# Fitting a minibinder to the aromatic loop of Bacillus phospholipase C

A phenylalanine sits in a loop of Bacillus phospholipase C, two places along from a tyrosine. That loop and a nearby helix form the site for a three-helix minibinder of 75 residues. Every structure and outcome here is a computed prediction, and none comes from an assay.

Target sequence: MKNAFFYLGLSLHYLGDVNQPMHAANFTNISYPFGFHSKYENFVDTVKDNYRVTDGNGYWNWQSVNPEDWVHASAIAAKTDFPSIVNSKTKGWFMKAAVSQDSADKWRTEVTPVTGKRLIEAQRITAGYIHLWFDTYVNHQ

Starting binder: QNPRLYSLIAAVKRILRRTDLSPKSKALARRILRKLRKIEGEDPKGRMEIMEEVMPVMKELYAEMQKEAAEAAAQ

Predicted complex (target, then binder):
């Protein structure tokens, strides 16, 4: 029992990392520009409530039996979305944000649509994985 | 009073404390730090002009640091 919950916790952490474009592209806090990774994640925390998924749609629907495929597809999508978050324009605005609130607002605004998309996807995949986990380990019918 | 500027200055100072950087990378980092220290004495237009001068130098510094790390790993 304790081991099943431990492995669920590790799997949920992995799913979160796979959906974060900077993680998927190995863009770290010491990548150029310094600190962009951390400040992006702080920004995501300020907007995540706008993207709560409250419907039942997701990868976990009754016909989805292969979570490796949805995890793989999500990782590819996150890596594909990376240039929409980290590009010459957003990097420039991030650097200028050291002296300009307008520049800080601009990079945040620019990354918001793709951030919302990734947040929704992460929730749908996580719900699918939790559903499958309960089917596998808790529902013994 | 400007936490984003202070954070950037602190990051450059941390780079300068590294012992594994080439003289070229250290020179670039010192040049950046000298420019950043002038920002507080400027009006908003002057601050932006300094940042526009810093950005290409910062990009060059990062490229040099990546090159040096790759060379060190190859031994």

Target residues are always labelled as such, and all others belong to the binder. At the start, N2 and R4 hydrogen bond to the target backbone at A98 and A97 respectively. L8, I39 and much of the third helix lie against the target helix around M95, K96 and V99, while M58 and Y62 reach the target loop holding Y32 and F34. Each round mutates the running best and is compared with it.

## The first helix and the aromatic loop

Round 1. In which direction do A to D at position 11, V to T at position 12 and K to Q at position 59 push predicted binding?

Result: Upward, and this becomes the running best. K59 only grazes target Y32, whereas Q59 rests against it and forms a hydrogen bond. D11 begins to brush target F34 and G35, while T12, like the valine, has no lasting contact. Elsewhere, S7 gains a hydrogen bond to target K39. The new polar contacts may help, but the three mutations share the credit.

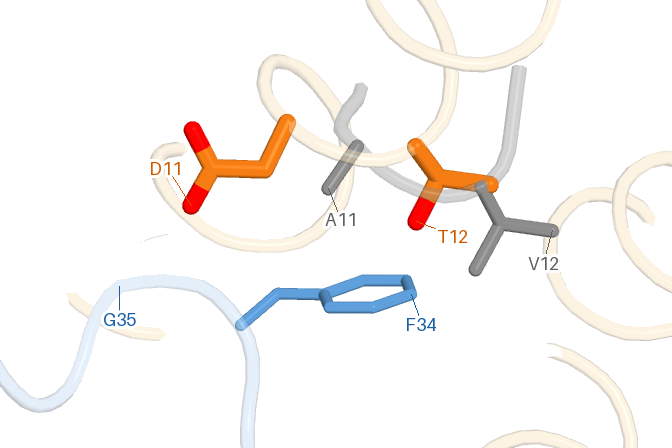
A to D at position 11 and V to T at position 12 near target F34 and G35, with old side chains gray, new ones orange and target residues blue. Only one of the repeated predictions is pictured each time, with dashes for its possible hydrogen bonds; some don't hold up in repeat predictions, and the text doesn't count them.

Round 2. Would the binder bind better or worse after K to E at position 13 and A to I at position 29?

Result: Worse, the prediction says, so both are dropped. Neither position holds a contact with the target before or after. M48 lets go of target V99 and Y62 of target I30, so the effect looks indirect, perhaps from reversing a charge on the first helix.

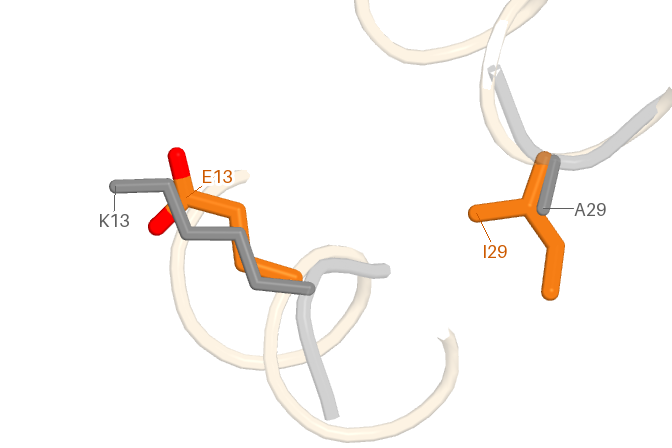
K to E at position 13 and A to I at position 29, with no target residue near enough to draw.

Round 3. Is predicted binding increased, decreased or unchanged by I to V at position 15 and L to A at position 61?

Result: Increased, and both are carried forward. V15 still leans on target F34, while A61 only skims the ring that the leucine lay against. D11 now meets target F34 and forms a salt bridge with target K39, and R18 reaches target I30. Smaller side chains may let the first helix settle closer to the loop.

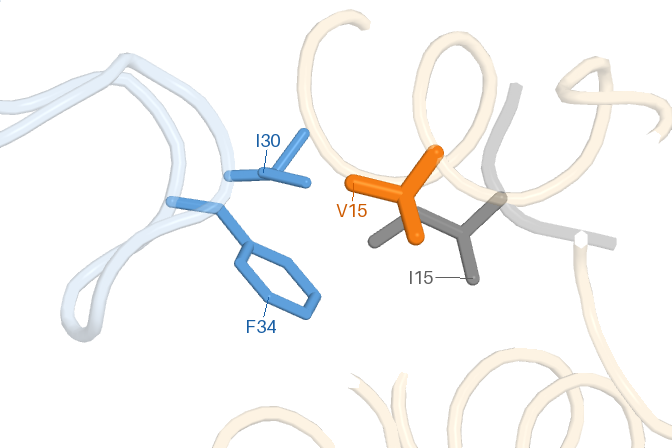
I to V at position 15, beside target I30 and F34.

## The amino-terminal end and its neighbours

Round 4. Are R to M at position 4, L to Q at position 8 and R to P at position 47 likely to hurt the interaction?

Result: Yes, predicted binding falls sharply, and the running best stands. The binder adopts another pose, with M4 on target G56 and W60, Q8 on target F134 and P47 near target Q123. Gone are the hydrogen bonds from R4 to target A97 and Q101, which methionine's side chain cannot make, and the contact of R47 with target V99. Proline may also disturb the third helix.

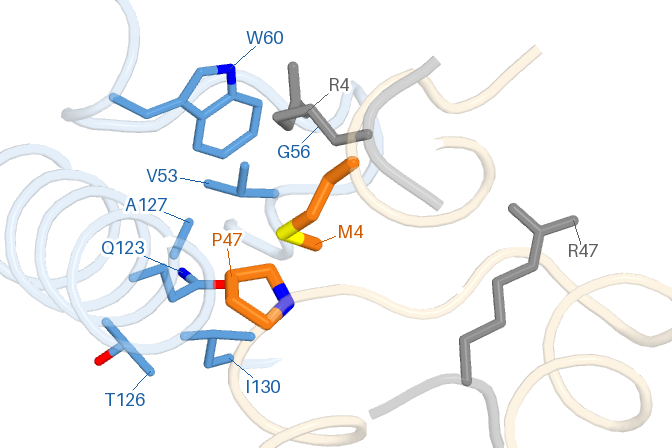
R to M at position 4 and R to P at position 47 near target V53, G56, W60 and Q123, with the old binder laid onto the new pose.

Round 5. Which way do D to I at position 11 and Q to K at position 59 move predicted binding?

Result: Steeply downward, so neither is kept. The model can no longer place the binder reliably. Isoleucine cannot replace the salt bridge from D11 to target K39, and lysine reverses the mutation that brought a hydrogen bond to target Y32. The starting design docks with K59, which casts more suspicion on I11.

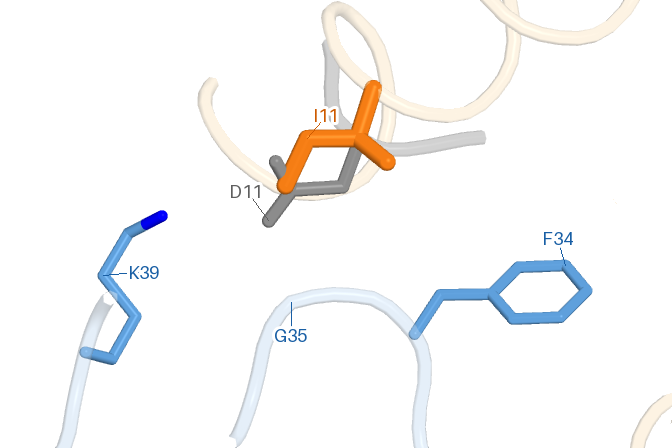
D to I at position 11 near target F34, G35 and K39, with the variant laid onto the earlier pose.

Round 6. Would binding be better or worse with L to F at position 5 and V to Y at position 15?

Result: Much worse in the model, and both are discarded. L5 normally rests on target A98 and V15 on target F34, but this variant finds no dependable pose. Aromatic rings may be too large for these spaces.

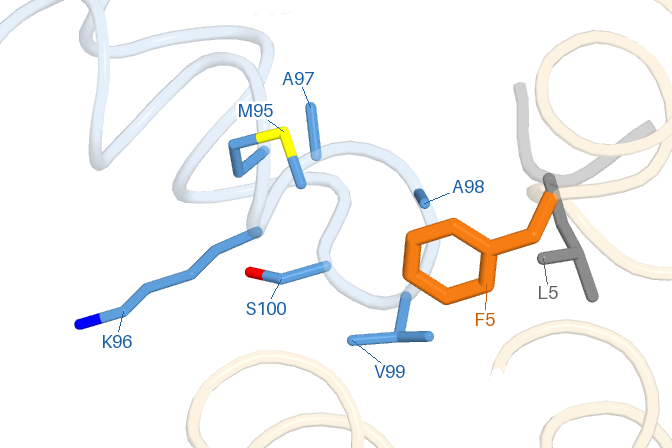
L to F at position 5 beside target M95 through S100, with the variant laid onto the earlier pose.

Round 7. Do R to K at position 4 and L to F at position 5 leave predicted binding increased, decreased or unchanged?

Result: Greatly decreased, so the running best stays. K4 moves from target A97 and Q101 to target G56 and Y59, and F5 from target A98 to target Q123, T126 and A127. Lysine keeps the charge but lacks arginine's broad hydrogen-bonding head. F5 also appears in round 6, however, so either mutation could be responsible.

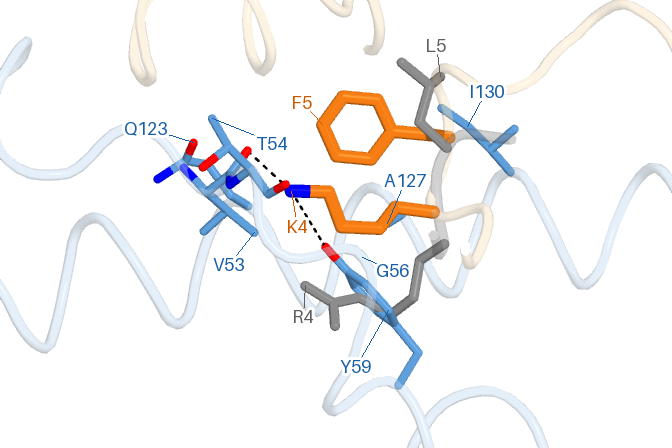
R to K at position 4 and L to F at position 5 near target G56, Y59, Q123 and A127, with the old binder laid onto the new pose.

## The second helix and the loop's surroundings

Round 8. Are S to A at position 25 and A to I at position 29 likely to harm binding?

Result: No, they are predicted to help, and this is the new running best. Position 25 stays clear of the target, though alanine generally favors a helix. I29 now presses on target F34, as does T12, while D11 leaves that ring and V15 and M65 gain target I30. The same isoleucine has no steady contact in round 2, so its value seems to depend on its surroundings, possibly the room opened in round 3.

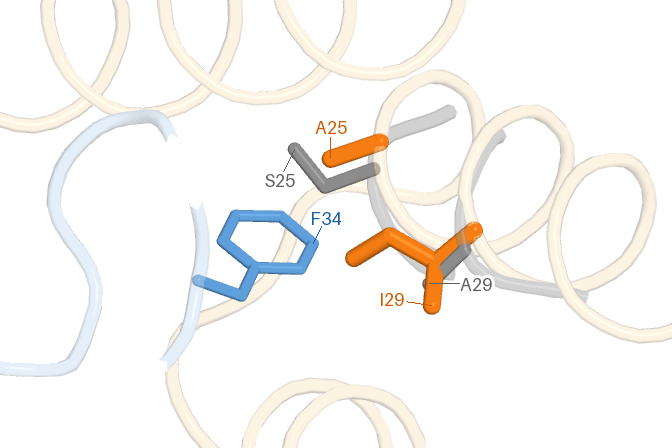
A to I at position 29 and S to A at position 25, with target F34.

Round 9. In which direction do D to G at position 11 and A to Q at position 61 shift predicted binding?

Result: Far downward, and neither is kept. No trustworthy pose emerges. Glycine removes the acid that pairs with target K39 and tends to loosen a helix, while glutamine adds polar bulk where alanine just reaches target F34. Either could unseat the binder.

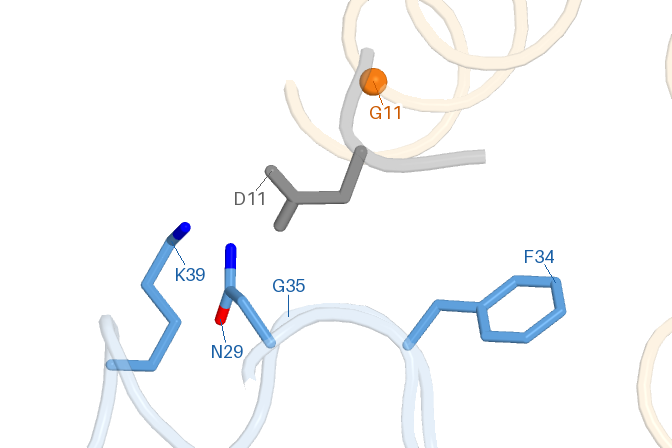
D to G at position 11 near target N29, F34, G35 and K39, with the variant laid onto the earlier pose.

Round 10. Would the binder fare better or worse after K to A at position 38 and G to P at position 41?

Result: Far worse by prediction, so both are dropped. Neither position engages the target, yet the pose shifts. M48 loses target V99, M55 loses target K96, and Q59 loses its hydrogen bond to target Y32. Replacing flexible glycine with rigid proline at the end of the second helix may displace the third.

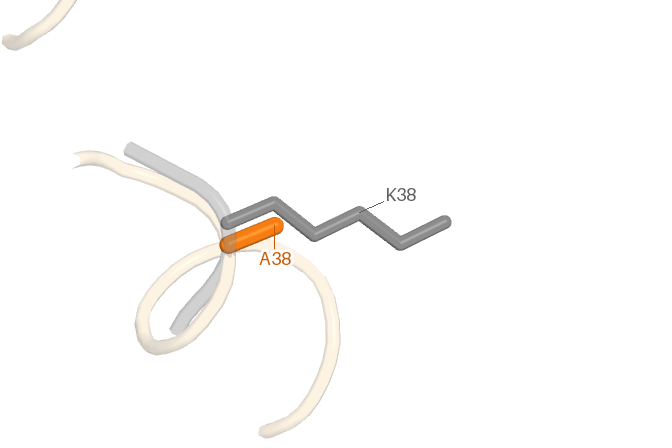
K to A at position 38, with the old binder laid onto the new pose and no target residue close enough to draw.

## The third helix and the first helix beside it

Round 11. Is predicted binding increased, decreased or unchanged after R to F at position 4 and Q to Y at position 59?

Result: Strongly decreased, and the running best holds. F4 lies against target K39, F94 and A97 but cannot make arginine's hydrogen bonds. Y59 stays on target Y32 without bonding to it, and D11 loses its salt bridge. The rings apparently do not repay the lost polar contacts.

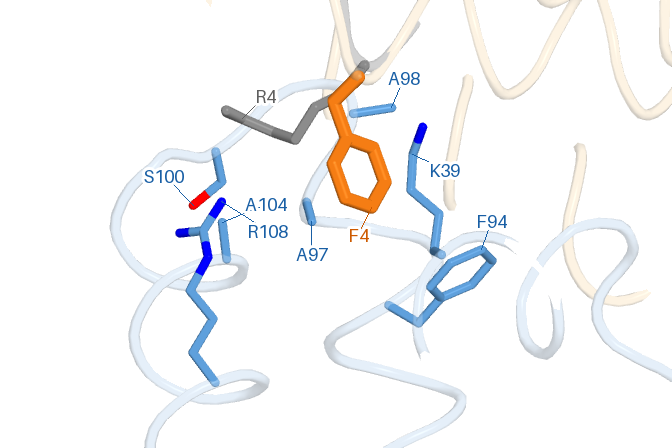
R to F at position 4, among target K39, F94, A97, A104 and R108.

Round 12. Are V to I at position 54 and Y to S at position 62 likely to weaken the interaction?

Result: No, predicted binding stays about the same, and they are not adopted. Position 54 grazes target M95 either way. Y62 covers target I30, S31 and Y32 and bonds to target S31, whereas little S62 hydrogen bonds to the backbone of target I30 and Y32. Q66 takes over the bond to target S31, though Q59 loses its own to target Y32. The gains and losses seem to balance.

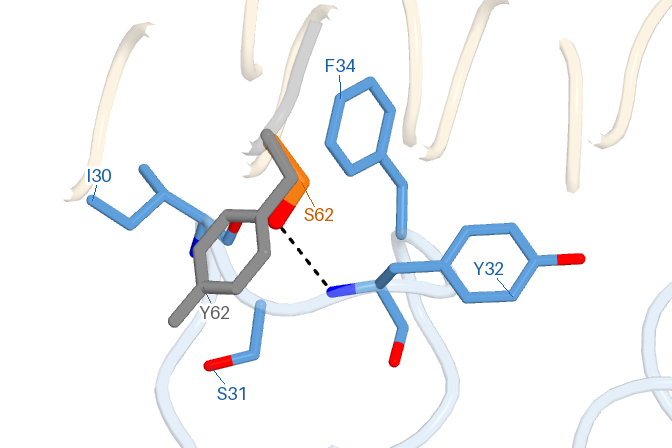
Y to S at position 62, beside target I30, S31, Y32 and F34.

Round 13. Which way do E to D at position 52 and A to M at position 61 push predicted binding?

Result: Sharply downward, so both are discarded. Locally things look improved, as D52 forms a salt bridge with target K96 and M61 lies against target F34, where the old residues made only glancing contact. But R4 stops resting on target Q101, L5 leaves target A98, and S7 loses its bond to target K39. Bulk at position 61 may lever the first helix out of place.

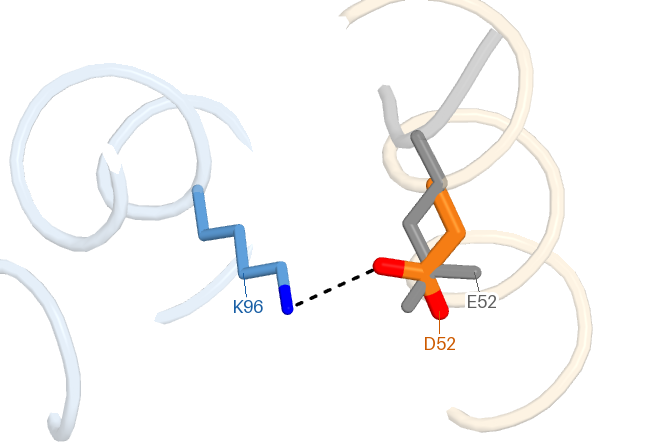
E to D at position 52, with target K96.

Round 14. Would binding be better or worse after S to L at position 7 and V to L at position 15?

Result: Much worse in the prediction, and neither is kept. L7 only brushes target K39, lacking serine's hydroxyl for a hydrogen bond. L15 loses target I30 and scarcely reaches target F34, despite being larger than valine. R4 and L5 lose contacts too, suggesting a poorly seated first helix.

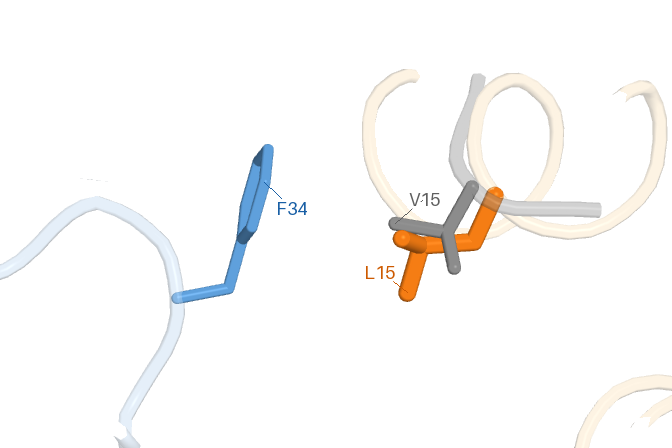
V to L at position 15 near target F34, with the old binder laid onto the new pose.

Round 15. Do R to F at position 4 and M to E at position 55 leave predicted binding increased, decreased or unchanged?

Result: Decreased, so the running best remains. F4 spreads over a patch including target F94, W107 and R108, but arginine's hydrogen bonds and the D11 salt bridge vanish, as in round 11. E55 trades methionine's greasy contact with target M95 and K96 for a hydrogen bond to target Y32, so the cost could lie at either position.

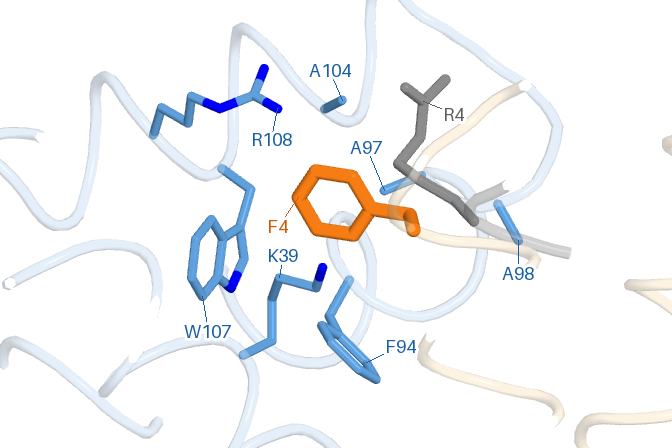
R to F at position 4, among target K39, F94, A97, W107 and R108.

Round 16. Are D to L at position 11 and Q to L at position 59 likely to hurt binding?

Result: Yes, badly according to the model, and both are dropped. The binder has no convincing placement. Leucine can neither pair with target K39 as D11 does nor hydrogen bond to target Y32 as Q59 does, so both sites lose their polar partner at once.

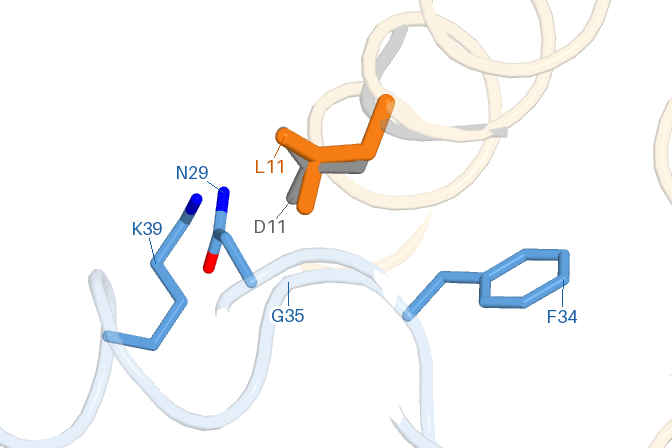
D to L at position 11 near target N29, F34, G35 and K39, with the variant laid onto the earlier pose.

Round 17. In which direction do Q to E at position 59 and M to L at position 65 move predicted binding?

Result: Nowhere much, and the running best is retained. E59 still rests on target Y32 without the hydrogen bond. L65 just touches target I30, where methionine lay against both target I30 and F34. As in round 12, the Q59 bond appears dispensable.

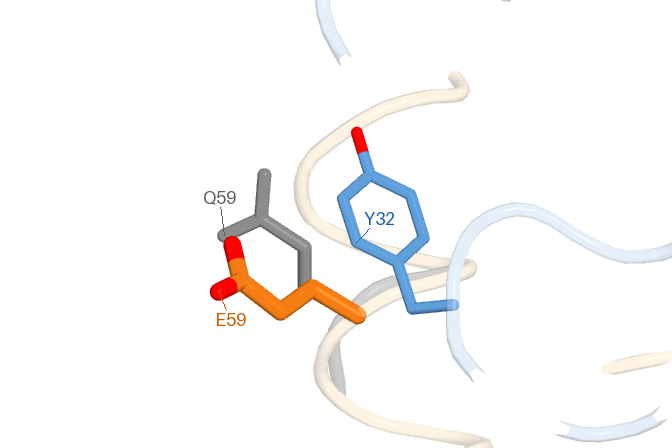
Q to E at position 59, beside target Y32.

Round 18. Would the binder do better or worse with L to M at position 5 and Q to L at position 59?

Result: Far worse, as computed, so neither is carried forward. No reliable pose is found. Methionine is a modest change for the leucine on target A98, and L59 also appears in round 16. That hints that the spot beside target Y32 prefers a polar side chain, though M5 is not cleared.

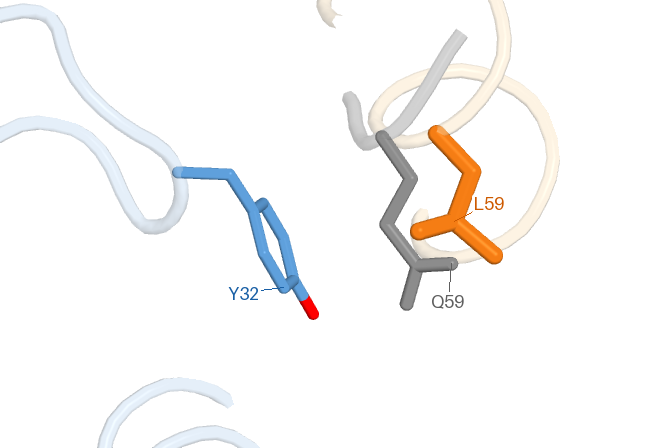
Q to L at position 59 near target Y32, with the variant laid onto the earlier pose.

Round 19. Is predicted binding increased, decreased or unchanged by K to A at position 38, E to P at position 40 and E to Q at position 64?

Result: Essentially unchanged, and the running best stays. None of these positions holds a target contact before or after, though M65 slips off target F34. Since A38 is tolerated here, P41 is the likelier cause of the drop in round 10.

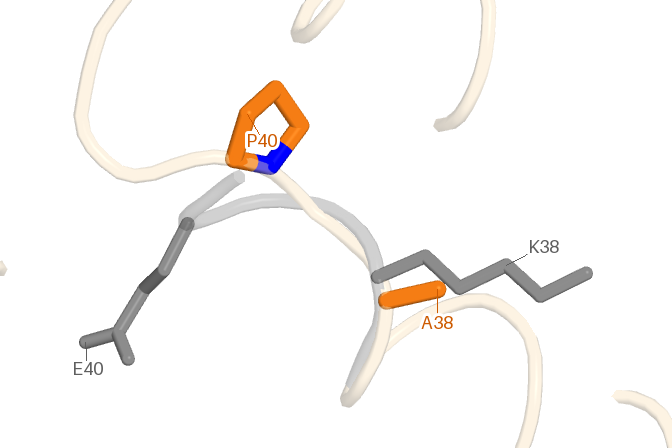
K to A at position 38 and E to P at position 40, with no target residue near enough to draw.

## What the target wants from a binder

The best design comes from round 8. It carries D11, T12, V15, A25, I29, Q59 and A61, has a confidently modelled interface, and is predicted to bind far better than the start.

Final binder: QNPRLYSLIADTKRVLRRTDLSPKAKALIRRILRKLRKIEGEDPKGRMEIMEEVMPVMQEAYAEMQKEAAEAAAQ

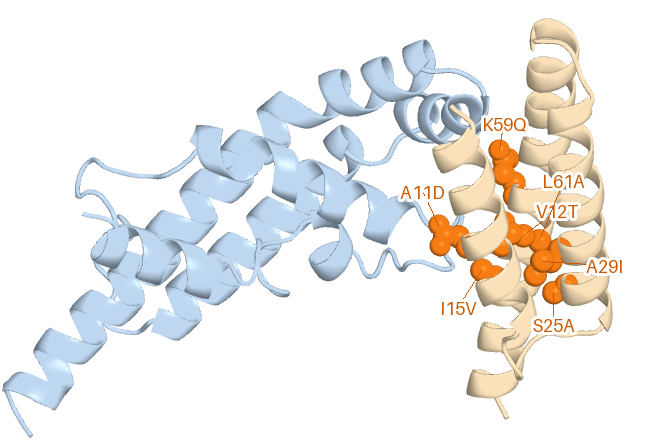
The whole final complex, with the target pale blue, the binder pale orange and the side chains that differ from the start as orange spheres.

The predictions favor a snug, mostly nonpolar cradle for target F34 and neighbouring I30, built from T12, V15, I29, M58 and M65, with a small residue at position 61. On the target helix, they favor keeping L5 against target A98, and I39, R47, M48, M51 and M55 over target M95, K96 and V99.

The favored polar contacts are arginine at position 4 for target A97 and Q101, and serine at position 7 and aspartate at position 11 for target K39. Beside target Y32, glutamine or glutamate suits position 59, and tyrosine or serine suits position 62.

They disfavor replacing R4, putting greasy residues at positions 7, 11 or 59, adding bulk at positions 5, 15 or 61, and placing proline at positions 41 or 47. Because the mutations come in groups, each of these preferences is an inference. Throughout, a new local contact counts for little in the predictions if the first helix loses its seat.